Scientist: A phenylalanine stands out at this site, on a target helix where both a strand and the helix of our 65-residue minibinder reach it. The target is a family 2 glycosyltransferase from Lactiplantibacillus.

Target sequence: MPVVSMIMPAFNSEKTIQSSIDSVVNQSFRDLELIIVDDGSTDRTKEIINQNLQQDPRIKFIQVHQAGPGGAKNVGIDHAQGQYIGFIDSDDLLDVDFITAGVERLQAGADCVIYDYIRFNQQEEIHNTVGDTPFTAFPATWKKLYRSELWTGIRFPDE

Starting binder: MKRKYKKTFTLDVEDDDTGEEIEAEVEVEVIVDEDSGKIMISAKILSDDEKVARLVFKKLLKILQ

In silico complex, binder last:
Amino acid sequence: MPVVSMIMPAFNSEKTIQSSIDSVVNQSFRDLELIIVDDGSTDRTKEIINQNLQQDPRIKFIQVHQAGPGGAKNVGIDHAQGQYIGFIDSDDLLDVDFITAGVERLQAGADCVIYDYIRFNQQEEIHNTVGDTPFTAFPATWKKLYRSELWTGIRFPDE
Amino acid sequence: MKRKYKKTFTLDVEDDDTGEEIEAEVEVEVIVDEDSGKIMISAKILSDDEKVARLVFKKLLKILQ
Repeated sequence: MPVVSMIMPAFNSEKTIQSSIDSVVNQSFRDLELIIVDDGSTDRTKEIINQNLQQDPRIKFIQVHQAGPGGAKNVGIDHAQGQYIGFIDSDDLLDVDFITAGVERLQAGADCVIYDYIRFNQQEEIHNTVGDTPFTAFPATWKKLYRSELWTGIRFPDE
Repeated sequence: MKRKYKKTFTLDVEDDDTGEEIEAEVEVEVIVDEDSGKIMISAKILSDDEKVARLVFKKLLKILQ
């Protein structure tokens, strides 16, 4: 059983999905599965996913129809076998040590981890904001990793 | 050079069964790697009550989305 399940919802992502897949399979943390949930793509997205299945047995591919972004993530959660669950959009990239760093914090007792890259001009803003209200300072697009048991009985809204 | 910040925050959640407002604590740690510009934020729900922890997690998900 893998330690980490990364869930990638995908829809019409032929231009970006190869880079996103690469960023997961090339993580410094190796004991992972990548669950790609395609929500009815009509471009070359599914073809690209199938090509990657042949190259890495850690990749799993699930096809759904009109589930929506939340629904696709929920399908991924339902199939996740990892002790930890993460999410990555099919047009986004993970830093090479994202999963390693996140797992270290989760093993130290954290329930969830948010990890991203601060541009130089944002460092002072983040520093000040975290001191007061850390949950409102961070963009929704930042990458997240969670203990999988948190999702017991909890799913994204379908809408 | 890594800078670390840790703070415990209080937030209110509502008991679905009784409507009672419950005060819960979340411990947040921020690690900023000034050399690489990377930031990691971790949160730990400080409740042993599974029902309360679930309510807190739902509220955190709304914030993090």

Colleague: That is target Phe135. Nearby, the binder's third strand pairs with the target's strand from Asp111 to Asp116. Every structure and binding outcome here comes from computation, with nothing measured. Residues numbered up to 65 are the binder's, and all higher ones we discuss are the target's. Each step is compared with the reference, the best design so far.

Scientist: Do Ala43→Leu and Leu60→Ile push affinity up or down?

Colleague: Up, in the prediction, so both enter the reference. On the third strand, Leu43 keeps alanine's backbone hydrogen bonds to target Asp111 and Cys112 and adds packing against Cys112 and Phe135. Helix position 60 loses its Phe135 contact. The larger side chain at 43 plausibly fills hydrophobic space, though neither swap is tested alone.

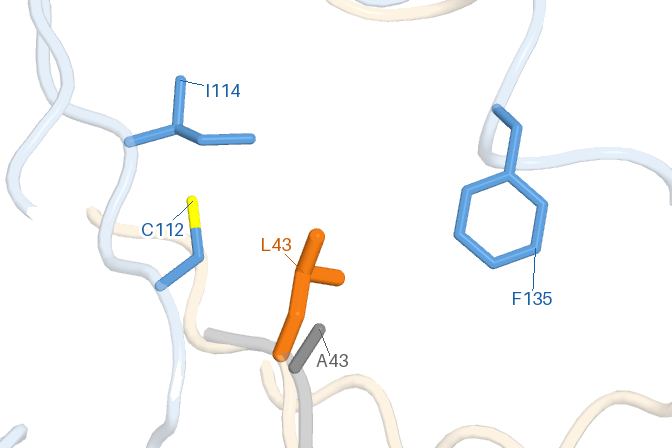
Ala43→Leu near target Cys112, Ile114 and Phe135, with the old side chain gray, the new one orange and target residues blue. Only one of the repeated predictions is pictured each time, with dashes for its possible hydrogen bonds; the discussion ignores those that don't recur across predictions.

Scientist: With Arg3→Ser and Lys38→Trp, is binding increased, decreased or unchanged?

Colleague: Essentially unchanged, as modelled, so the reference stays. Arg3, on the first strand, only grazed target Gln123, and serine makes no lasting contact. Trp38, on the third strand, trades a salt bridge with Asp95 for broader packing around Tyr115 and Tyr117, which may compensate.

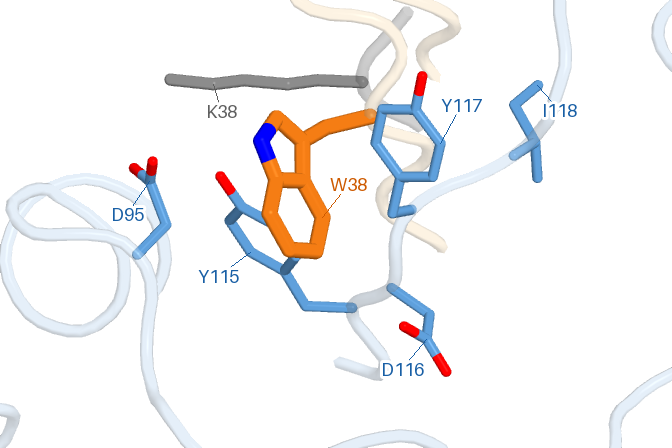
Lys38→Trp beside target Asp95, Tyr115 and Tyr117.

Scientist: Would Ile41→Glu with Arg54→Ile be a step backward?

Colleague: Yes, predicted binding worsens sharply. Ile41 lay against target Ile114, Phe138 and Trp142, and helix residue Arg54 against Ile154. The variant cannot be placed reliably, so there are no new contacts to read. Burying a charge in that hydrophobic cluster is the likely problem, but the other swap may contribute.

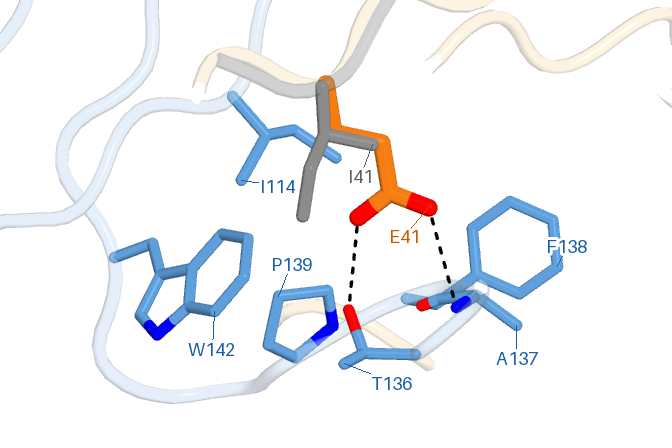
Ile41→Glu among target Ile114, Phe138 and Trp142.

Scientist: How do Lys38→Ile and Arg54→Trp change binding?

Colleague: They are expected to erode it. Ile38 still meets target Tyr115 and Tyr117 but cannot form the Asp95 salt bridge, while Trp54 rests on Ile154 as arginine did. Unlike tryptophan at 38, isoleucine adds no contact to offset the lost charge, which could be part of the cost.

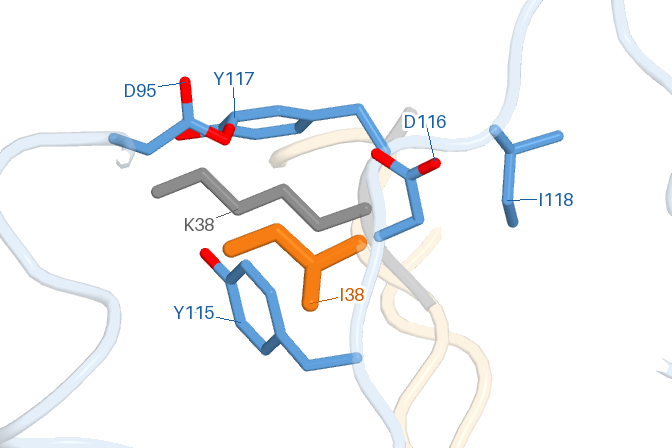
Lys38→Ile near target Asp95, Tyr115 and Tyr117.

Scientist: Do Ser42→Glu and Gln65→Phe improve recognition of the target?

Colleague: No, predicted recognition worsens. On the third strand, Glu42 replaces serine's hydrogen bond to target Arg105 with a salt bridge, but binder Glu29 loses its own bridge to that arginine. The two acids may be competing. At the binder's tail, Phe65 touches Phe156 just as glutamine did.

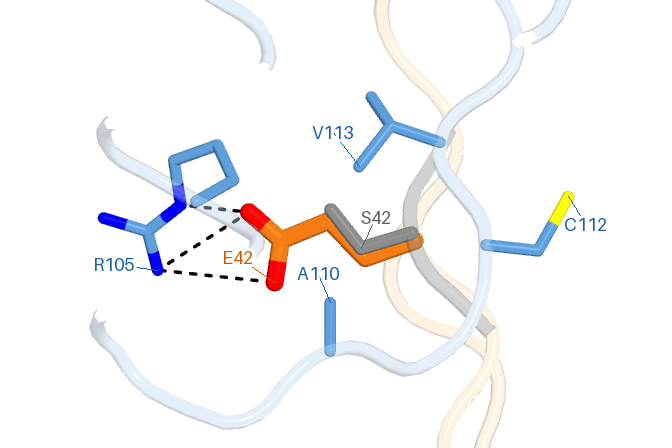
Ser42→Glu beside target Arg105 and Ala110.

Scientist: Which way do Ser36→Thr and Ile63→Thr shift affinity?

Colleague: Neither way; it is likely unchanged in the model. Loop position 36 only brushes target Tyr117 with either residue. On the helix, Thr63 retains the packing on Phe135 and adds a hydrogen bond to its backbone, so this spot seems to tolerate a small polar group.

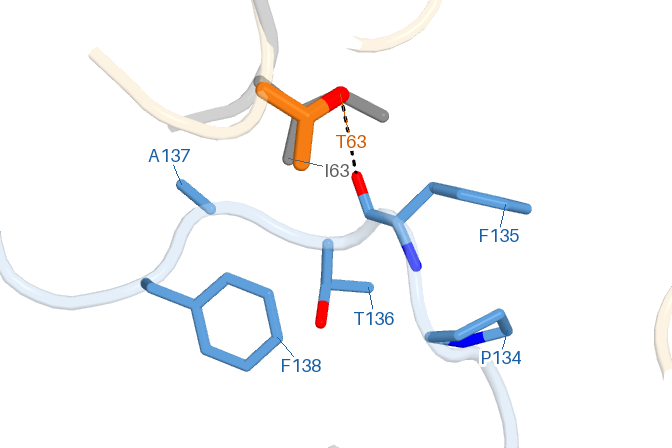
Ile63→Thr near target Pro134 and Phe135.

Scientist: What's your view of Lys7→Arg with Ile39→Val, up or down?

Colleague: Neither, the prediction suggests, and they aren't kept. On the first strand, Lys7 hydrogen-bonded to the backbone of target Gly131, whereas Arg7 finds no stable partner here. On the third, the shorter Val39 loses Ile126 but keeps Ile118, Trp142 and the backbone pairing with Asp116.

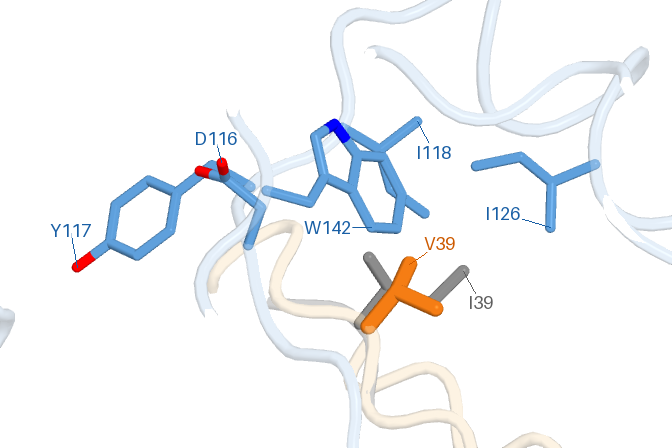
Ile39→Val among target Asp116, Ile118, Ile126 and Trp142.

Scientist: How would you classify binding after Ile39→Val with Ala53→Arg?

Colleague: Increased, by prediction, and both join the reference. This time Val39 keeps all of isoleucine's contacts. Helix residue Ala53 had no steady partner, but arginine reaches target Asp111 for a salt bridge, despite the positive Arg147 nearby. That bridge is the likelier source of the gain, since valine adds nothing new.

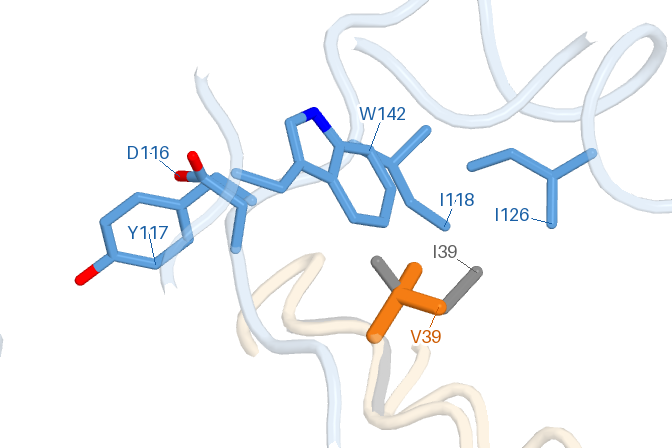
Ile39→Val beside target Ile118, Ile126 and Trp142.

Scientist: Are Phe57→Thr and Leu61→Gln a setback?

Colleague: Yes, modelled binding worsens greatly. From the helix, Phe57 spanned target Tyr146, Leu150, Trp151 and Ile154, and threonine loses both aromatic partners. Gln61 keeps leucine's contact with Trp151 but loses Phe156. These polar replacements probably cover that hydrophobic patch poorly.

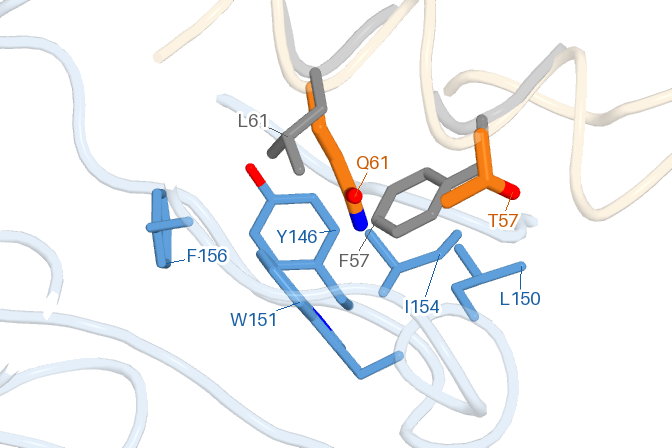
Phe57→Thr and Leu61→Gln facing target Tyr146, Leu150, Trp151, Ile154 and Phe156.

Scientist: Briefly, what do Leu11→Glu and Lys38→His do to binding?

Colleague: They leave predicted binding about as it is. On the first strand, Glu11 lies against target Phe135, which leucine hardly reached. His38 exchanges salt bridges with Asp95 and Asp97 for hydrogen bonds to Asp95 and Tyr115, still packing on both tyrosines. A positive charge there appears dispensable.

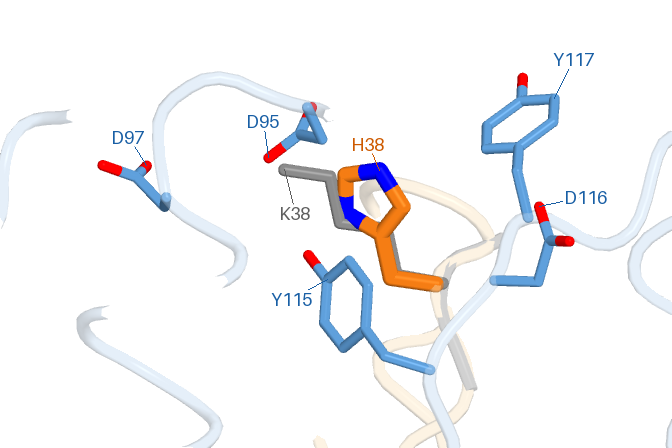
Lys38→His near target Asp95, Asp97, Tyr115 and Tyr117.

Scientist: Is the target better recognized with Phe9→Lys and Ile45→Thr?

Colleague: No, computed recognition declines. Phe9, on the first strand, covered target Val130 and Pro134, while lysine leaves both for Phe135. On the third strand, Thr45 keeps the backbone bond to Asp111 and replaces packing with another hydrogen bond. Either loss of nonpolar contact could be responsible.

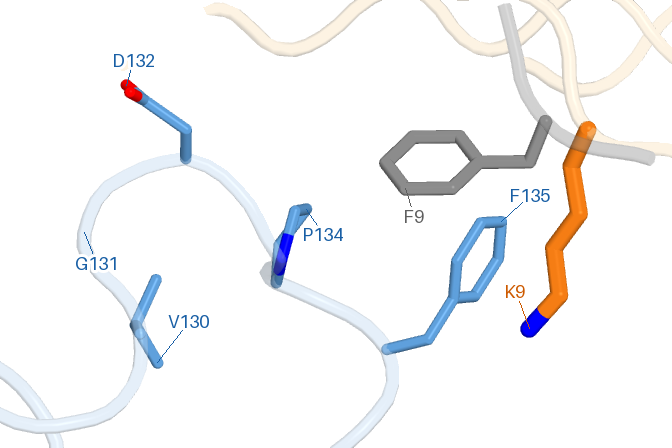
Phe9→Lys near target Val130, Pro134 and Phe135.

Scientist: Predict the direction for Phe57→Val with Lys58→Ser.

Colleague: Downward; affinity is expected to drop steeply. Val57 holds target Leu150 and Ile154 but loses Tyr146 and Trp151, as threonine did. Next door, Ser58 scarcely reaches Ile154, where lysine packed. Valine is nonpolar, so size may matter at 57 too, though the shortened neighbor clouds that reading.

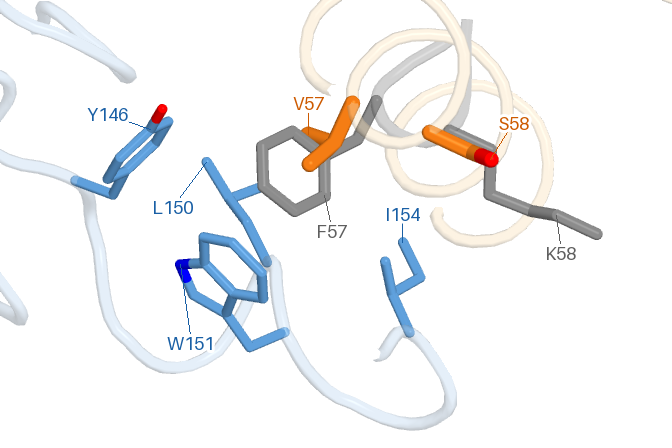
Phe57→Val and Lys58→Ser opposite target Tyr146, Leu150, Trp151 and Ile154.

Scientist: Would you say Val26→Trp and Val39→Asn push affinity up or down?

Colleague: Neither direction, going by the model. Asn39 gives up packing on target Ile118, Ile126 and Trp142 for a side-chain hydrogen bond to Asp116, and binder Gly37 loses its backbone bond to Ile118. On the second strand, Trp26 covers Pro134 and Phe135, where valine only skimmed the latter. Gains and losses may cancel.

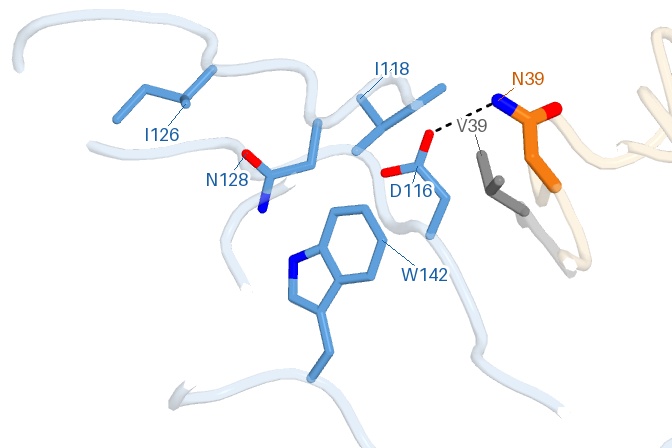
Val39→Asn near target Asp116, Ile118, Ile126 and Trp142.

Scientist: Increased, decreased or unchanged for Lys7→Arg with Met40→Ile?

Colleague: Predicted binding is increased, and the reference takes both. Arg7 keeps lysine's contact with target Val130 and now also touches Gly131 and bonds to its backbone. Ile40 retains Arg105 and Tyr115 but loses Ala101 and Val113. Its branched side chain may steady the third strand, since isoleucine favors that shape. Arg7 brought no gain in its earlier pairing, so the credit is uncertain.

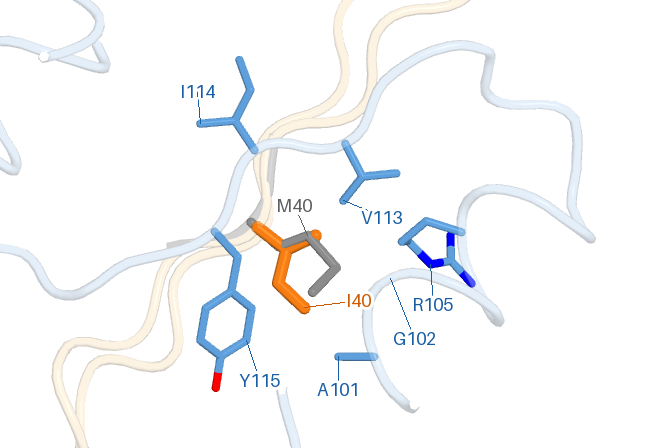
Met40→Ile near target Ala101, Arg105, Val113 and Tyr115.

Scientist: Would Val30→Ile with Lys44→Glu move the binder backward?

Colleague: No, the prediction is more like standing still. On the second strand, Ile30 adds target Phe138 to valine's contact with Val130. On the third, position 44 rests against Gly109 with either charge, and neither residue forms a salt bridge with the target.

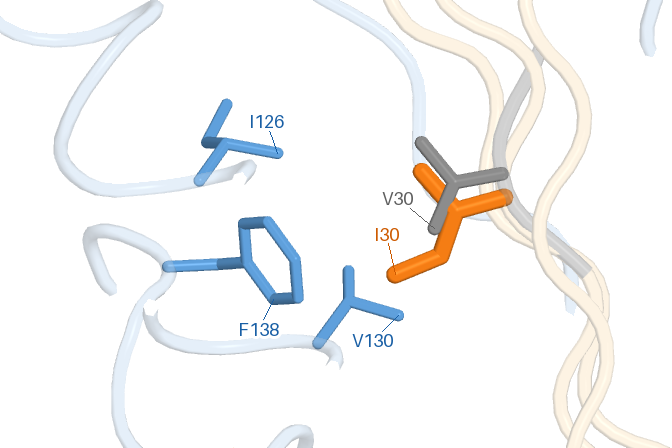
Val30→Ile beside target Ile126, Val130 and Phe138.

Scientist: And how does Val30→Ile with Ile63→Leu alter binding?

Colleague: It leaves modelled binding much the same. Ile30 now reaches target Ile126 as well as Val130 and Phe138, and Leu63 preserves the Phe135 contact. Binder Arg7 loses its hold on Gly131, however, which might offset the extra packing.

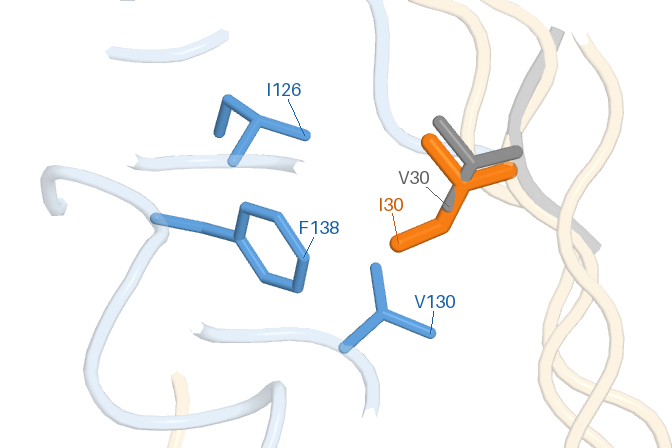
Val30→Ile among target Ile126, Val130 and Phe138.

Scientist: Does Val30→Ile with Val52→Ile confer better recognition?

Colleague: No, computed recognition is about the same. Ile30 touches only target Val130 here, just like valine, and helix position 52 has no consistent target contact before or after. Isoleucine at 30 seems tolerated without helping, so the reference keeps valine.

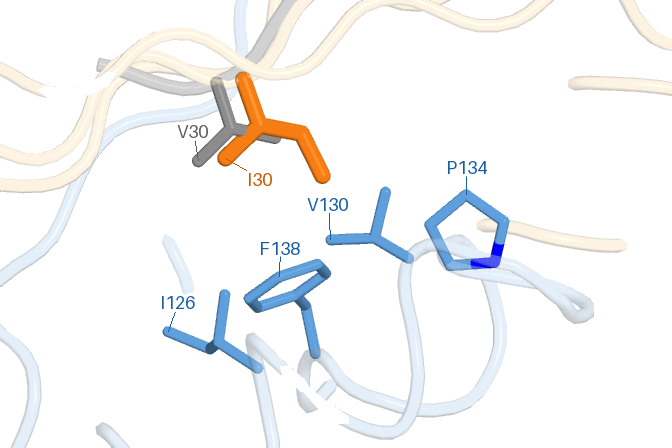
Val30→Ile near target Val130, Pro134 and Phe138.

Scientist: Where does affinity go with Ser42→Glu and Lys44→Leu?

Colleague: Downward, with a large predicted drop. Ser42 made only light contacts in this reference. Glu42 again forms a salt bridge with target Arg105, and binder Glu29 again loses its own. Leu44 hardly reaches Gly109, where lysine packed. The repeat casts suspicion on Glu42, though the contacts don't explain so large a fall.

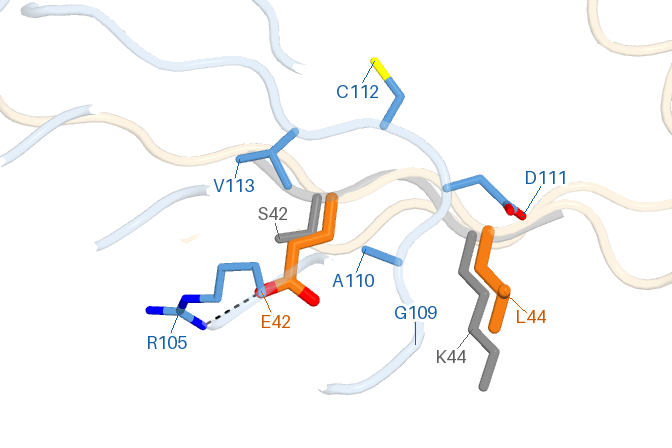
Ser42→Glu and Lys44→Leu near target Arg105, Gly109, Ala110 and Asp111.

Scientist: Up or down, in your opinion, for Phe9→Trp with Phe57→Leu?

Colleague: Down, as predicted binding goes. Trp9 keeps target Pro134 but moves from Val130 and Gly131 toward Phe135 and Phe138, and binder Arg7 loses its Gly131 hydrogen bond. Leu57 keeps Tyr146, Leu150 and Ile154 yet misses Trp151. Every replacement at 57 loses that tryptophan, which may matter, although each comes with a second swap.

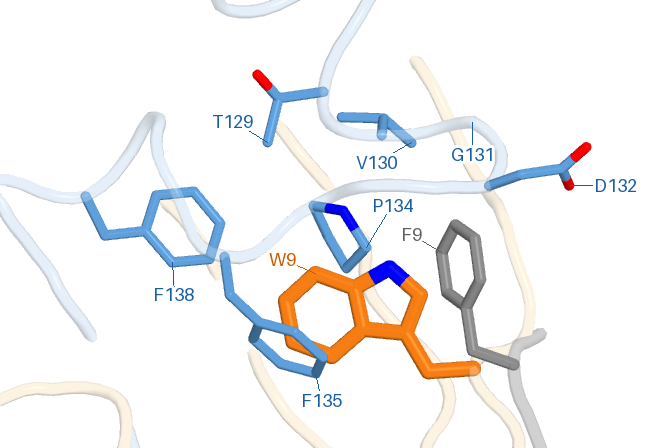
Phe9→Trp near target Val130, Gly131, Pro134, Phe135 and Phe138.

Scientist: Which design comes out best overall?

Colleague: The one carrying Lys7→Arg, Ile39→Val, Met40→Ile, Ala43→Leu, Ala53→Arg and Leu60→Ile. It is predicted to bind far better than the start, with a confidently modelled interface.

Its sequence is: MKRKYKRTFTLDVEDDDTGEEIEAEVEVEVIVDEDSGKVIISLKILSDDEKVRRLVFKKILKILQ

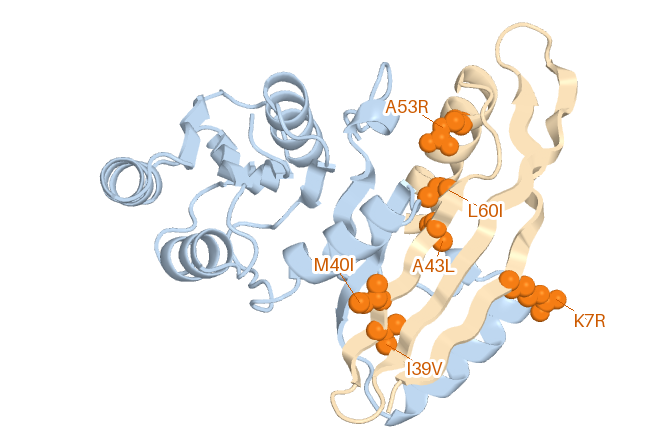
The whole final complex, with the target pale blue, the binder pale orange and side chains that differ from the start as orange spheres.

Scientist: So what does this target want from a binder?

Colleague: The predictions favor a strand paired along the target's exposed strand edge, with hydrophobic side chains on it: Ile41 against target Ile114, Phe138 and Trp142, and Leu43 against Cys112 and Phe135. The branched Val39 and Ile40 fit alongside. On the helix, they favor the aromatic Phe57 with the nonpolar Leu61 over target Tyr146 and Trp151. On the first strand, they favor Phe9 over Val130 and Pro134.

Around that core, the preferred design has Arg53 pairing with target Asp111, Glu29 with Arg105, and Arg7 bonding to the backbone of Gly131. Position 38 seems to accept lysine, histidine or tryptophan, and positions 30 and 63 tolerate modest changes.

Because the swaps come in pairs, the cautions are inferences. The predictions argue against a charge at 41, an acid at 42, a smaller side chain at 57, and lysine or tryptophan in place of Phe9.